Changes to a nanobody designed against phosphoribosyl-AMP cyclohydrolase

The target was phosphoribosyl-AMP cyclohydrolase: MIDLDTLKYENGLILAVVQDQKSREVLMCAYMNREALEKTVKTGIAHFWSRSRKQLWKKGETSGHLQKVKEIRIDCDMDSVLLLVEQVGGACHMGYRSCFYRNLKGEVVGEKVFEPKDVY

The starting nanobody, numbered sequentially along its chain, was: DVQLVESGGGLVQAGGSLRLSCAASGFTLSDYNMYWGRQAPGKGREWVSGIYSLFDAIAYASSVKGRFTISRDNAKNTLYLQMNNLKPEDTALYYCVKDTEEYGYDYYDPDENVYWGQGTQVTVSS

In silico complex, binder last:
């Protein structure tokens, strides 16, 4: 069993990469503080720390687009985590399956899976 | 039915050690998040340590980190808390706590589905 306090937090935060467990698509990146990681391992639902709002957030709480965590992996430096998830709906509030829906030219290359006005 | 029976408490000098046991029945202990909590006289309940069985993670309150070790024996269906270098401020009634394995959907509240044992008293003299 792994002690959550052995991970290397930088300024109280650890980077989380979220990947679809079936398609292996990278869905998003976000930061966790210790509390967010603990709630994630406790409930199996992804929780993150909003740096801009300075608050904990349960991913998909408003939309129902929860990220059900199936596996947690730790990187070789122990300073980031990979969440393998079952993604309900889409990860992006703009309606895309993945938050990484644009290329550097600004072109949409991601799959749109819902209309925001129908959910939010 | 769910039962949690704590034992192993007692009176101990500061710097001493105790090992608490929680015999669980009515469920398979390794299928659930399990915690140790404590309540000092005149104070609220405090979370001490947990095993998060969904991902086999463990965690400790900062006040006990490095001194306490949580473990379980699945064959005996028993949770343990090894307490070393005990301090007078560790004096409390210690509880074994069972949570649920269900995900935290809005209709589900883990705190509402928590089962507490009757507790075992730990008294640390200075």
């Amino acid at each position: 069993m792994i002690d959550l306090d052995t991970l290397k937090y930088e300024n109280g935060l650890i980077l989380a990469v979220v990947q679809d467990q079936k398609s292996r698509e990278v869905l998003m990146c976000a930061y966790m503080n210790r509390e967010a990681l603990e709630k994630t391992v406790k409930t199996g639902i992804a929780h993150f720390w909003s740096r801009s709002r300075k608050q904990l957030w349960k991913k998909g709480e408003t939309s129902g687009h929860l990220q059900k965590v199936k596996e947690i992996r730790i990187d070789c430096d122990m300073d980031s985590v990979l969440l393998l998830v079952e993604q309900v709906g889409g990860a992006c509030h703009m309606g895309y399956r993945s938050c990484f829906y644009r290329n550097l030219k600004g072109e949409v290359v991601g799959e749109k899976v819902f209309e925001p006005k129908d959910v939010y | 039915d769910v039962q949690l029976v704590e034992s192993g408490g007692g009176l101990v000098q500061a710097g001493g050690s105790l090992r608490l046991s929680c015999a669980a029945s009515g469920f398979t202990l390794s299928d659930y998040n399990m915690y140790w909590g404590r309540q000092a006289p005149g104070k609220g309940r405090e979370w001490v340590s947990g095993i998060y069985s969904l991902f086999d993670a463990i965690a400790y309150a900062s006040s006990v980190k490095g001194r306490f070790t949580i473990s379980r024996d699945n064959a005996k269906n028993t949770l343990y808390l090894q307490m070393n270098n005990l301090k007078p401020e560790d004096t409390a009634l210690y509880y074994c706590v069972k949570d649920t394995e269900e995900y935290g959907y809005d209709y589900y509240d883990p705190d509402e589905n928590v089962y507490w044992g009757q507790g075992t008293q730990v008294t640390v003299s200075s």

All structures and binding effects described here were inferred by computation, and none was measured.

The first mutant was N33I, in the binder's CDR1, where the asparagine hydrogen-bonded to the backbone of target K42. Predicted binding was much weaker than for the starting design, which remained the baseline. The mutant could not be placed reliably on the target, possibly because an isoleucine side chain cannot supply that bond.

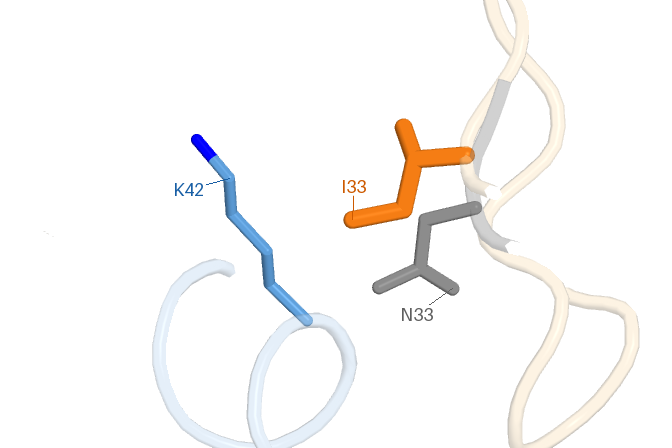
N33I beside target K42, with the old side chain in gray, the new one in orange and target residues in blue. The close-ups each come from a single predicted structure, whose polar contacts are dashed; the discussion ignores those that don't recur across predictions.

F55V/A57S altered CDR2, where F55 lay against target V41, G44, V69 and I72, and A57 against target L4 and V41. This was a far poorer predicted binder, with no dependable binding geometry. A smaller side chain at 55 and a polar one at 57 could each have suited this hydrophobic patch badly.

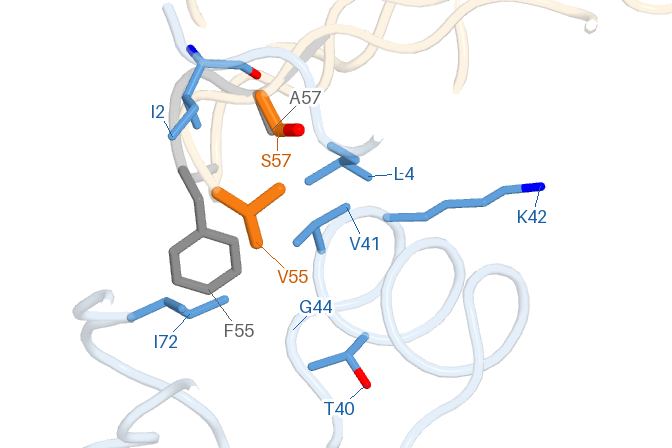
F55V/A57S laid onto the earlier pose, with target I2, L4, V41, G44 and I72.

Y103A removed a CDR3 ring that only grazed target T43. Predicted binding was stronger, and the mutant became the baseline. A103 made no lasting contact, but binder Y105 now reached more of the target than at the start, so the loop may have settled more easily without the ring.

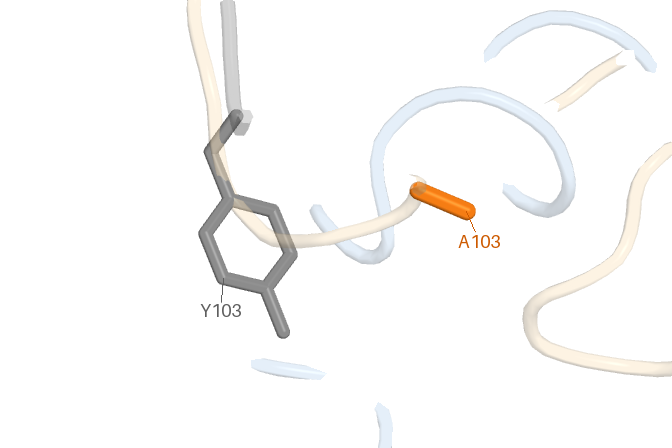
Y103A, with the old binder laid onto the new pose and no target residue near enough to draw.

Y105H replaced that nearby tyrosine, which rested on target G44, I45, K68 and V69 and hydrogen-bonded to the V69 backbone. Predicted binding was essentially unchanged, and the baseline kept Y105. Histidine merely brushed target T43, suggesting that the tyrosine's contacts were worth less than their extent implied.

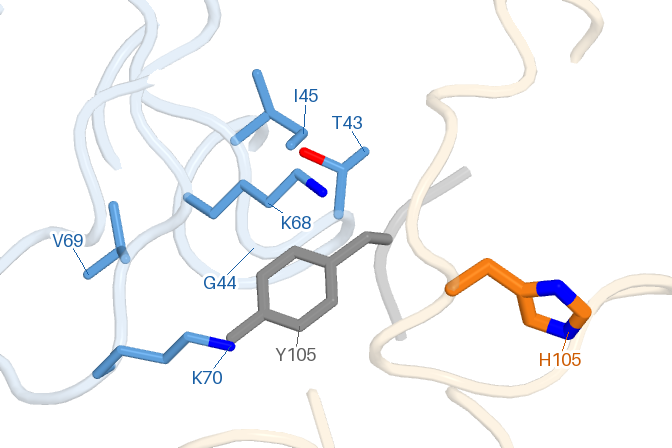
Y105H with target T43, G44, I45, K68 and V69.

L54I/F55N changed adjacent CDR2 residues: L54 skimmed target V41, T43 and G44, while F55 pressed against target V41, G44, V69, E71 and I72. The pair was predicted to destabilize the complex greatly and was dropped. No reliable arrangement emerged, plausibly because a small polar amide cannot cover a nonpolar surface as a phenyl ring does.

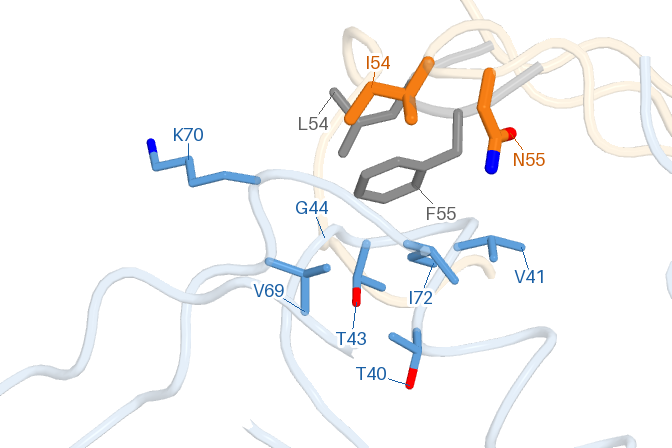
L54I/F55N laid onto the earlier pose, with target V41, T43, G44, V69 and I72.

A57G removed the methyl group that sat against target L4 and V41. Predicted binding was much weaker, so alanine stayed. The binder's placement became uncertain; glycine probably left a hydrophobic gap and may also have loosened CDR2.

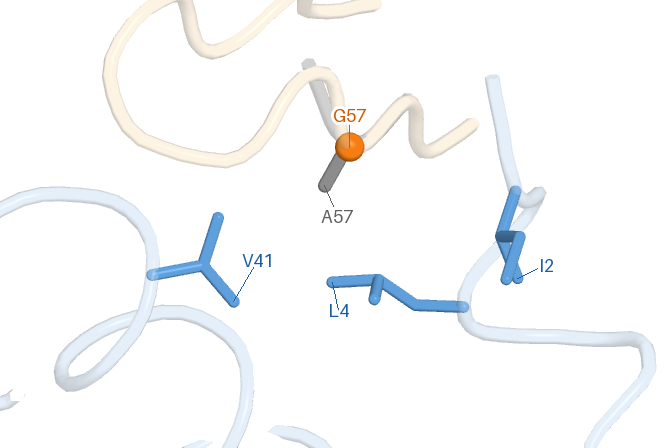
A57G with target I2, L4 and V41.

I51V shortened a CDR2 side chain in contact with target M1. The mutant was a comparable predicted binder and was not adopted. Valine still reached M1, so the extra carbon appeared dispensable.

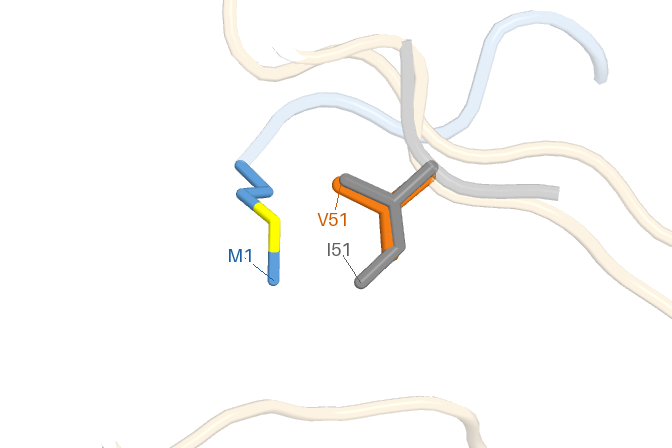
I51V beside target M1.

Y52F/Y105D changed a tyrosine in each of CDR2 and CDR3. Y52 hydrogen-bonded to target E38 and lay along E38, V41 and K42 in a target helix, while Y105 covered target G44, I45, K68 and V69. Predicted binding was weaker, and the baseline stood. F52 kept the packing without the hydrogen bond, and D105 only grazed target I45. Since Y105H had been tolerated, the missing hydroxyl at 52 was a reasonable suspect, though the new charge at 105 could also have hurt.

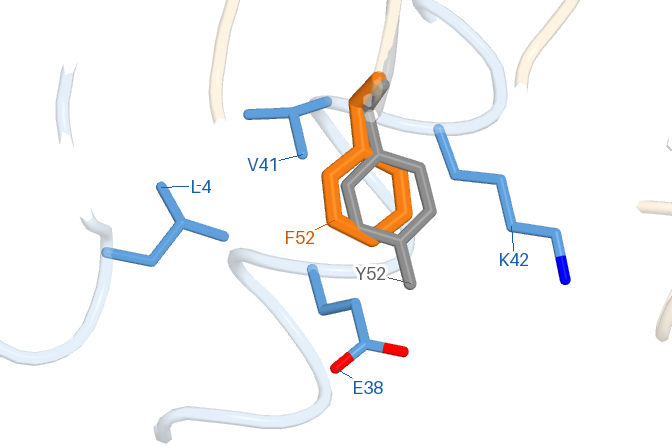
Y52F with target L4, E38, V41 and K42.

A57V/Y108S enlarged the alanine facing target L4 and V41 and replaced a CDR3 tyrosine that had no persistent contact. The pair was predicted to stabilize the complex and was carried forward. V57 met the same partners, perhaps filling the space better, and S108 stayed free of steady contact. Binder G104 gained a backbone hydrogen bond with target K42 and binder D106 a salt bridge with target K58, while Y105 lost much of its packing. Either change could have been responsible.

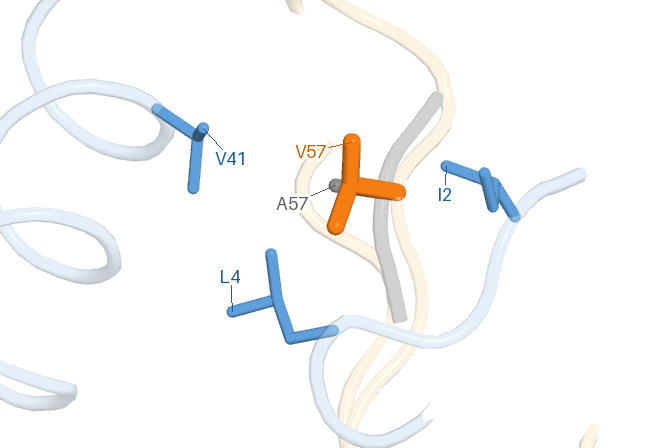
A57V with target I2, L4 and V41.

V57A/G104P restored alanine against target L4 and V41 and replaced the glycine bonded to the target K42 backbone. This poorer predicted binder was set aside. A57 retained its partners, P104 only skimmed target T43, and the D106 salt bridge disappeared. Proline lacks a backbone NH and restricts loop shape, which may have compounded the loss of bulk at 57.

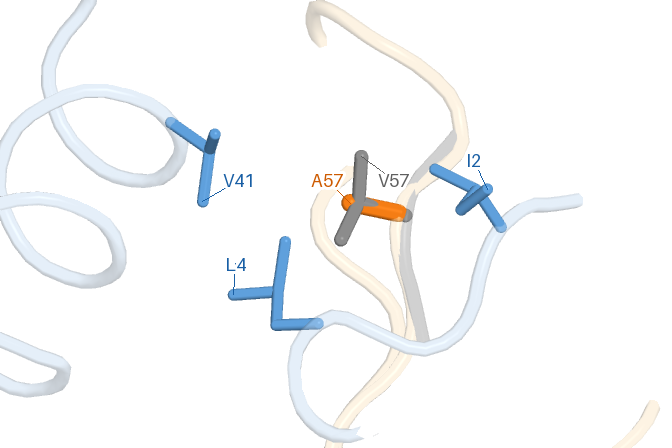
V57A with target I2, L4 and V41.

F55Y/I58H added a hydroxyl to the ring on target V41, V69 and I72. It also replaced CDR2 residue I58, which touched target M1 and D3 and paired its backbone with target I2 and L4. Predicted binding was far weaker, and neither change was kept. Y55 actually gained a hydrogen bond to the V69 backbone, and H58 preserved the backbone pairing but lost D3, while binder I51 left M1. The contacts did not clearly explain so large a loss, though burying polar groups may have been costly.

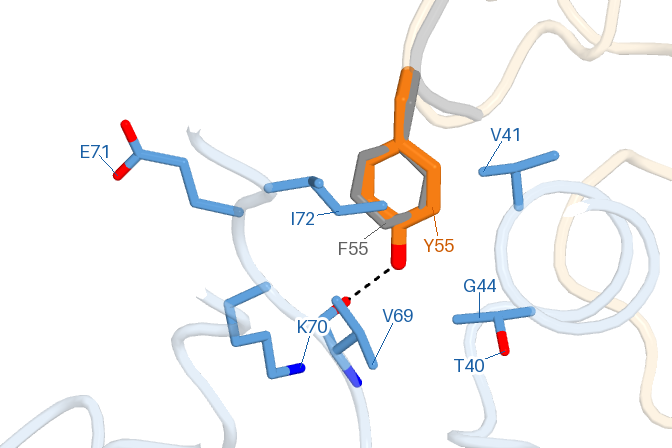
F55Y with target V41, G44, V69 and I72.

D99E/D106R changed CDR3, where D99 lightly touched target K42 and D106 formed the salt bridge with target K58. The mutant was a better predicted binder and took over as baseline. E99 remained marginal, whereas R106 lay against target T43 and made a backbone-to-backbone hydrogen bond with it. Binder Y105 regained target G44, K68 and its bond to V69, while G104 lost its bond. A reseated loop may have outweighed the salt bridge, although the changes were not tested separately.

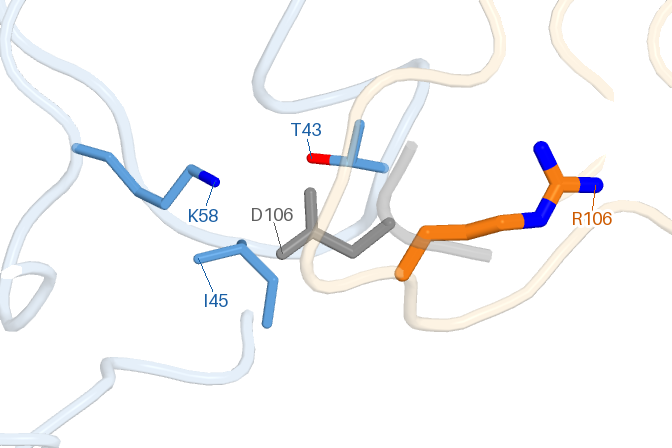
D106R with target T43, I45 and K58.

Y52I replaced the tyrosine that bonded to target E38 and covered E38, V41 and K42. It was predicted to destabilize the complex severely and was discarded. Isoleucine kept V41 and K42 but did not reach E38, and binder D109 lost a salt bridge with target K42. The site seemed to favor tyrosine's reach and polar tip over hydrophobicity alone.

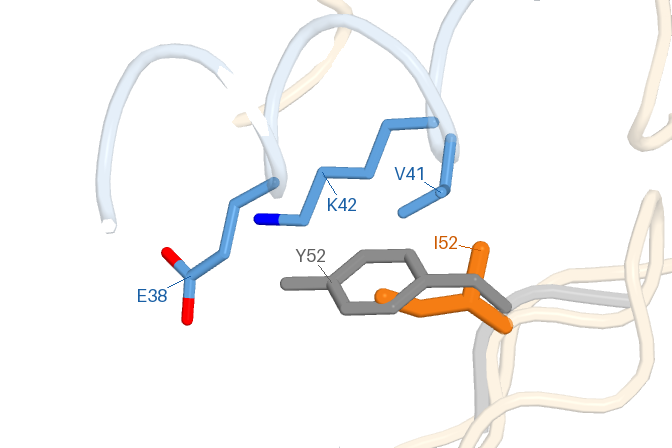
Y52I with target E38, V41 and K42.

L54S/A59L changed CDR2 residues with only glancing contacts, L54 near target V41, T43 and G44, and A59 near target D3, L4 and R34. Predicted binding was much weaker, leaving the baseline in place. S54 grazed target K70, and L59 pressed on target L4, V41 and K42. The binder shifted, breaking hydrogen bonds from Y52 to target E38 and from I58 to target I2. Leucine may have acted as a wedge where there was little room.

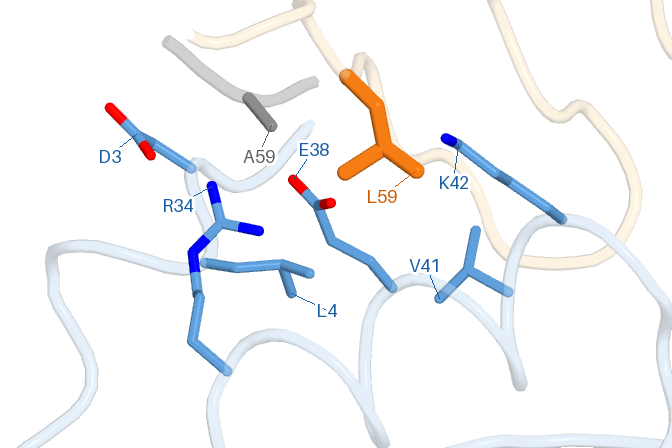
A59L with target D3, L4, R34, E38, V41 and K42.

N33Y/D56P replaced the asparagine bonded to target K42 and a CDR2 aspartate that touched target M1 and paired its backbone with target I2. The result was a far poorer predicted binder, which was not retained. Y33 leaned on K42 without the hydrogen bond, and P56 kept the backbone pairing but lost M1. The missing bond at 33 echoed N33I, although proline could also have strained CDR2.

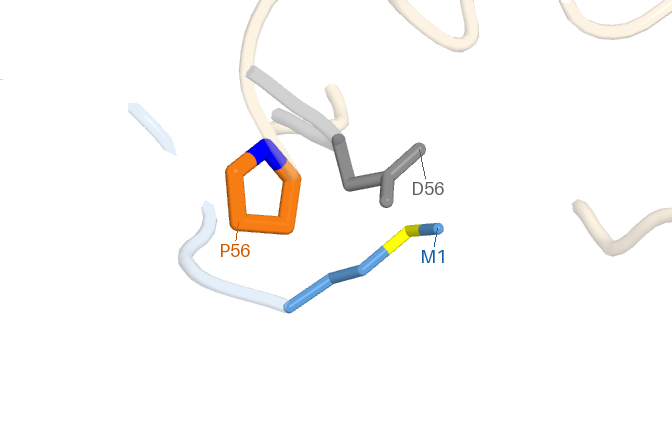
D56P beside target M1.

F55A removed the ring from target V41, V69 and I72. Predicted binding was far weaker, and F55 stayed. Alanine made no steady contact; binder L54 moved onto target V41 and V69, and Y105 lost its hold on target G44 and V69. This single change gave the clearest evidence that the ring anchored the interface.

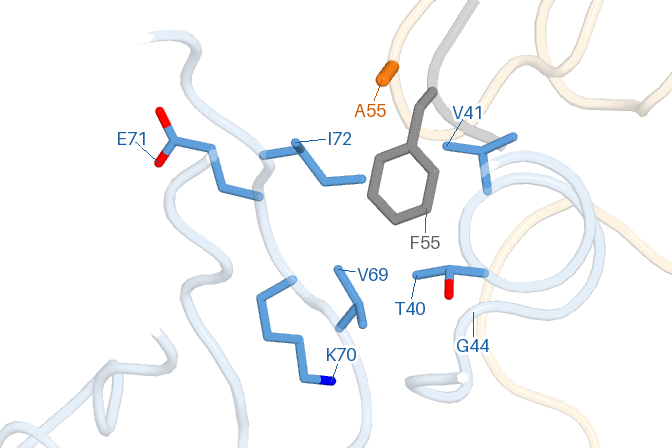
F55A with target V41, G44, V69 and I72.

R106V/D109E changed the arginine on target T43 and a CDR3 aspartate that formed salt bridges with target K39 and K42. The pair was predicted to destabilize the complex and was dropped. V106 only brushed target T43 and K58, E109 had no lasting contact, and binder P110 came away from target K42. Conserving the charge at 109 had not preserved the bridges, perhaps because the loop moved.

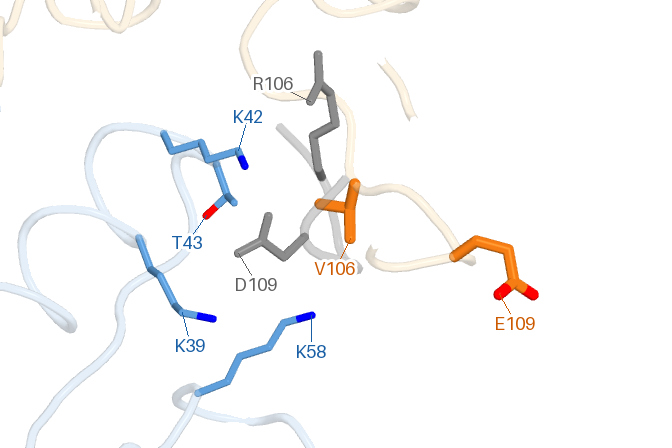
R106V/D109E with target K39, K42, T43 and K58.

D109S removed the charge paired with target K39 and K42. Predicted binding was about the same, and the baseline was retained. S109 grazed target K58 and P110 again lost K42, while binder Y107 gained contact with target I45. The bridges thus seemed replaceable, hinting that R106V contributed to the previous loss.

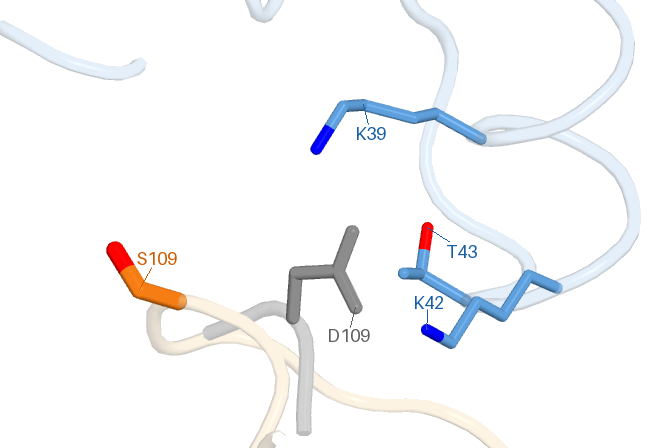
D109S with target K39, K42 and T43.

The best design overall carried A57V/D99E/Y103A/D106R/Y108S and was a far better predicted binder than the start, with a confidently modelled interface: DVQLVESGGGLVQAGGSLRLSCAASGFTLSDYNMYWGRQAPGKGREWVSGIYSLFDVIAYASSVKGRFTISRDNAKNTLYLQMNNLKPEDTALYYCVKETEEAGYRYSDPDENVYWGQGTQVTVSS

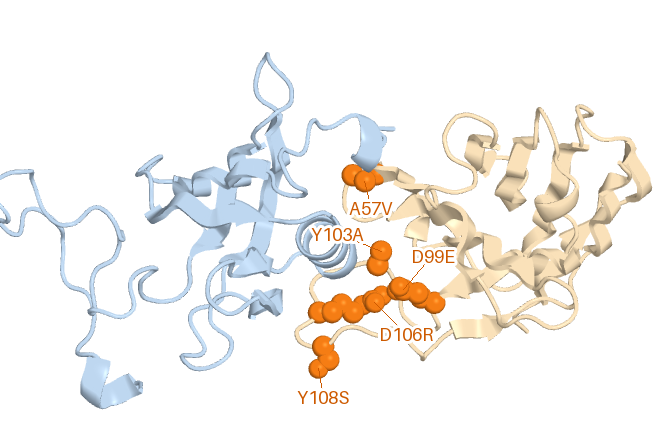
The final complex, with the target in pale blue, the binder in pale orange and side chains that differ from the start as orange spheres.

The predictions favored a binder anchored through CDR2. They preferred phenylalanine at 55 on target V41, V69 and I72, tyrosine at 52 reaching target E38, and a compact hydrophobic residue at 57, valine in the best design, against target L4 and V41. Binder positions 56 and 58 paired their backbones with the target's N-terminal segment, and CDR1 did best with asparagine at 33 bonded to the target K42 backbone.

CDR3 was more forgiving: alanine was preferred to tyrosine at 103, arginine at 106 against target T43 belonged to a favorable pair, and Y105H and D109S were tolerated. The predictions argued most clearly against shrinking F55, glycine at 57, and isoleucine at 33 or 52. On the weaker evidence of paired changes, they also disfavored added polarity at 55, 57 or 58, bulk at 59, and proline at 56 or 104.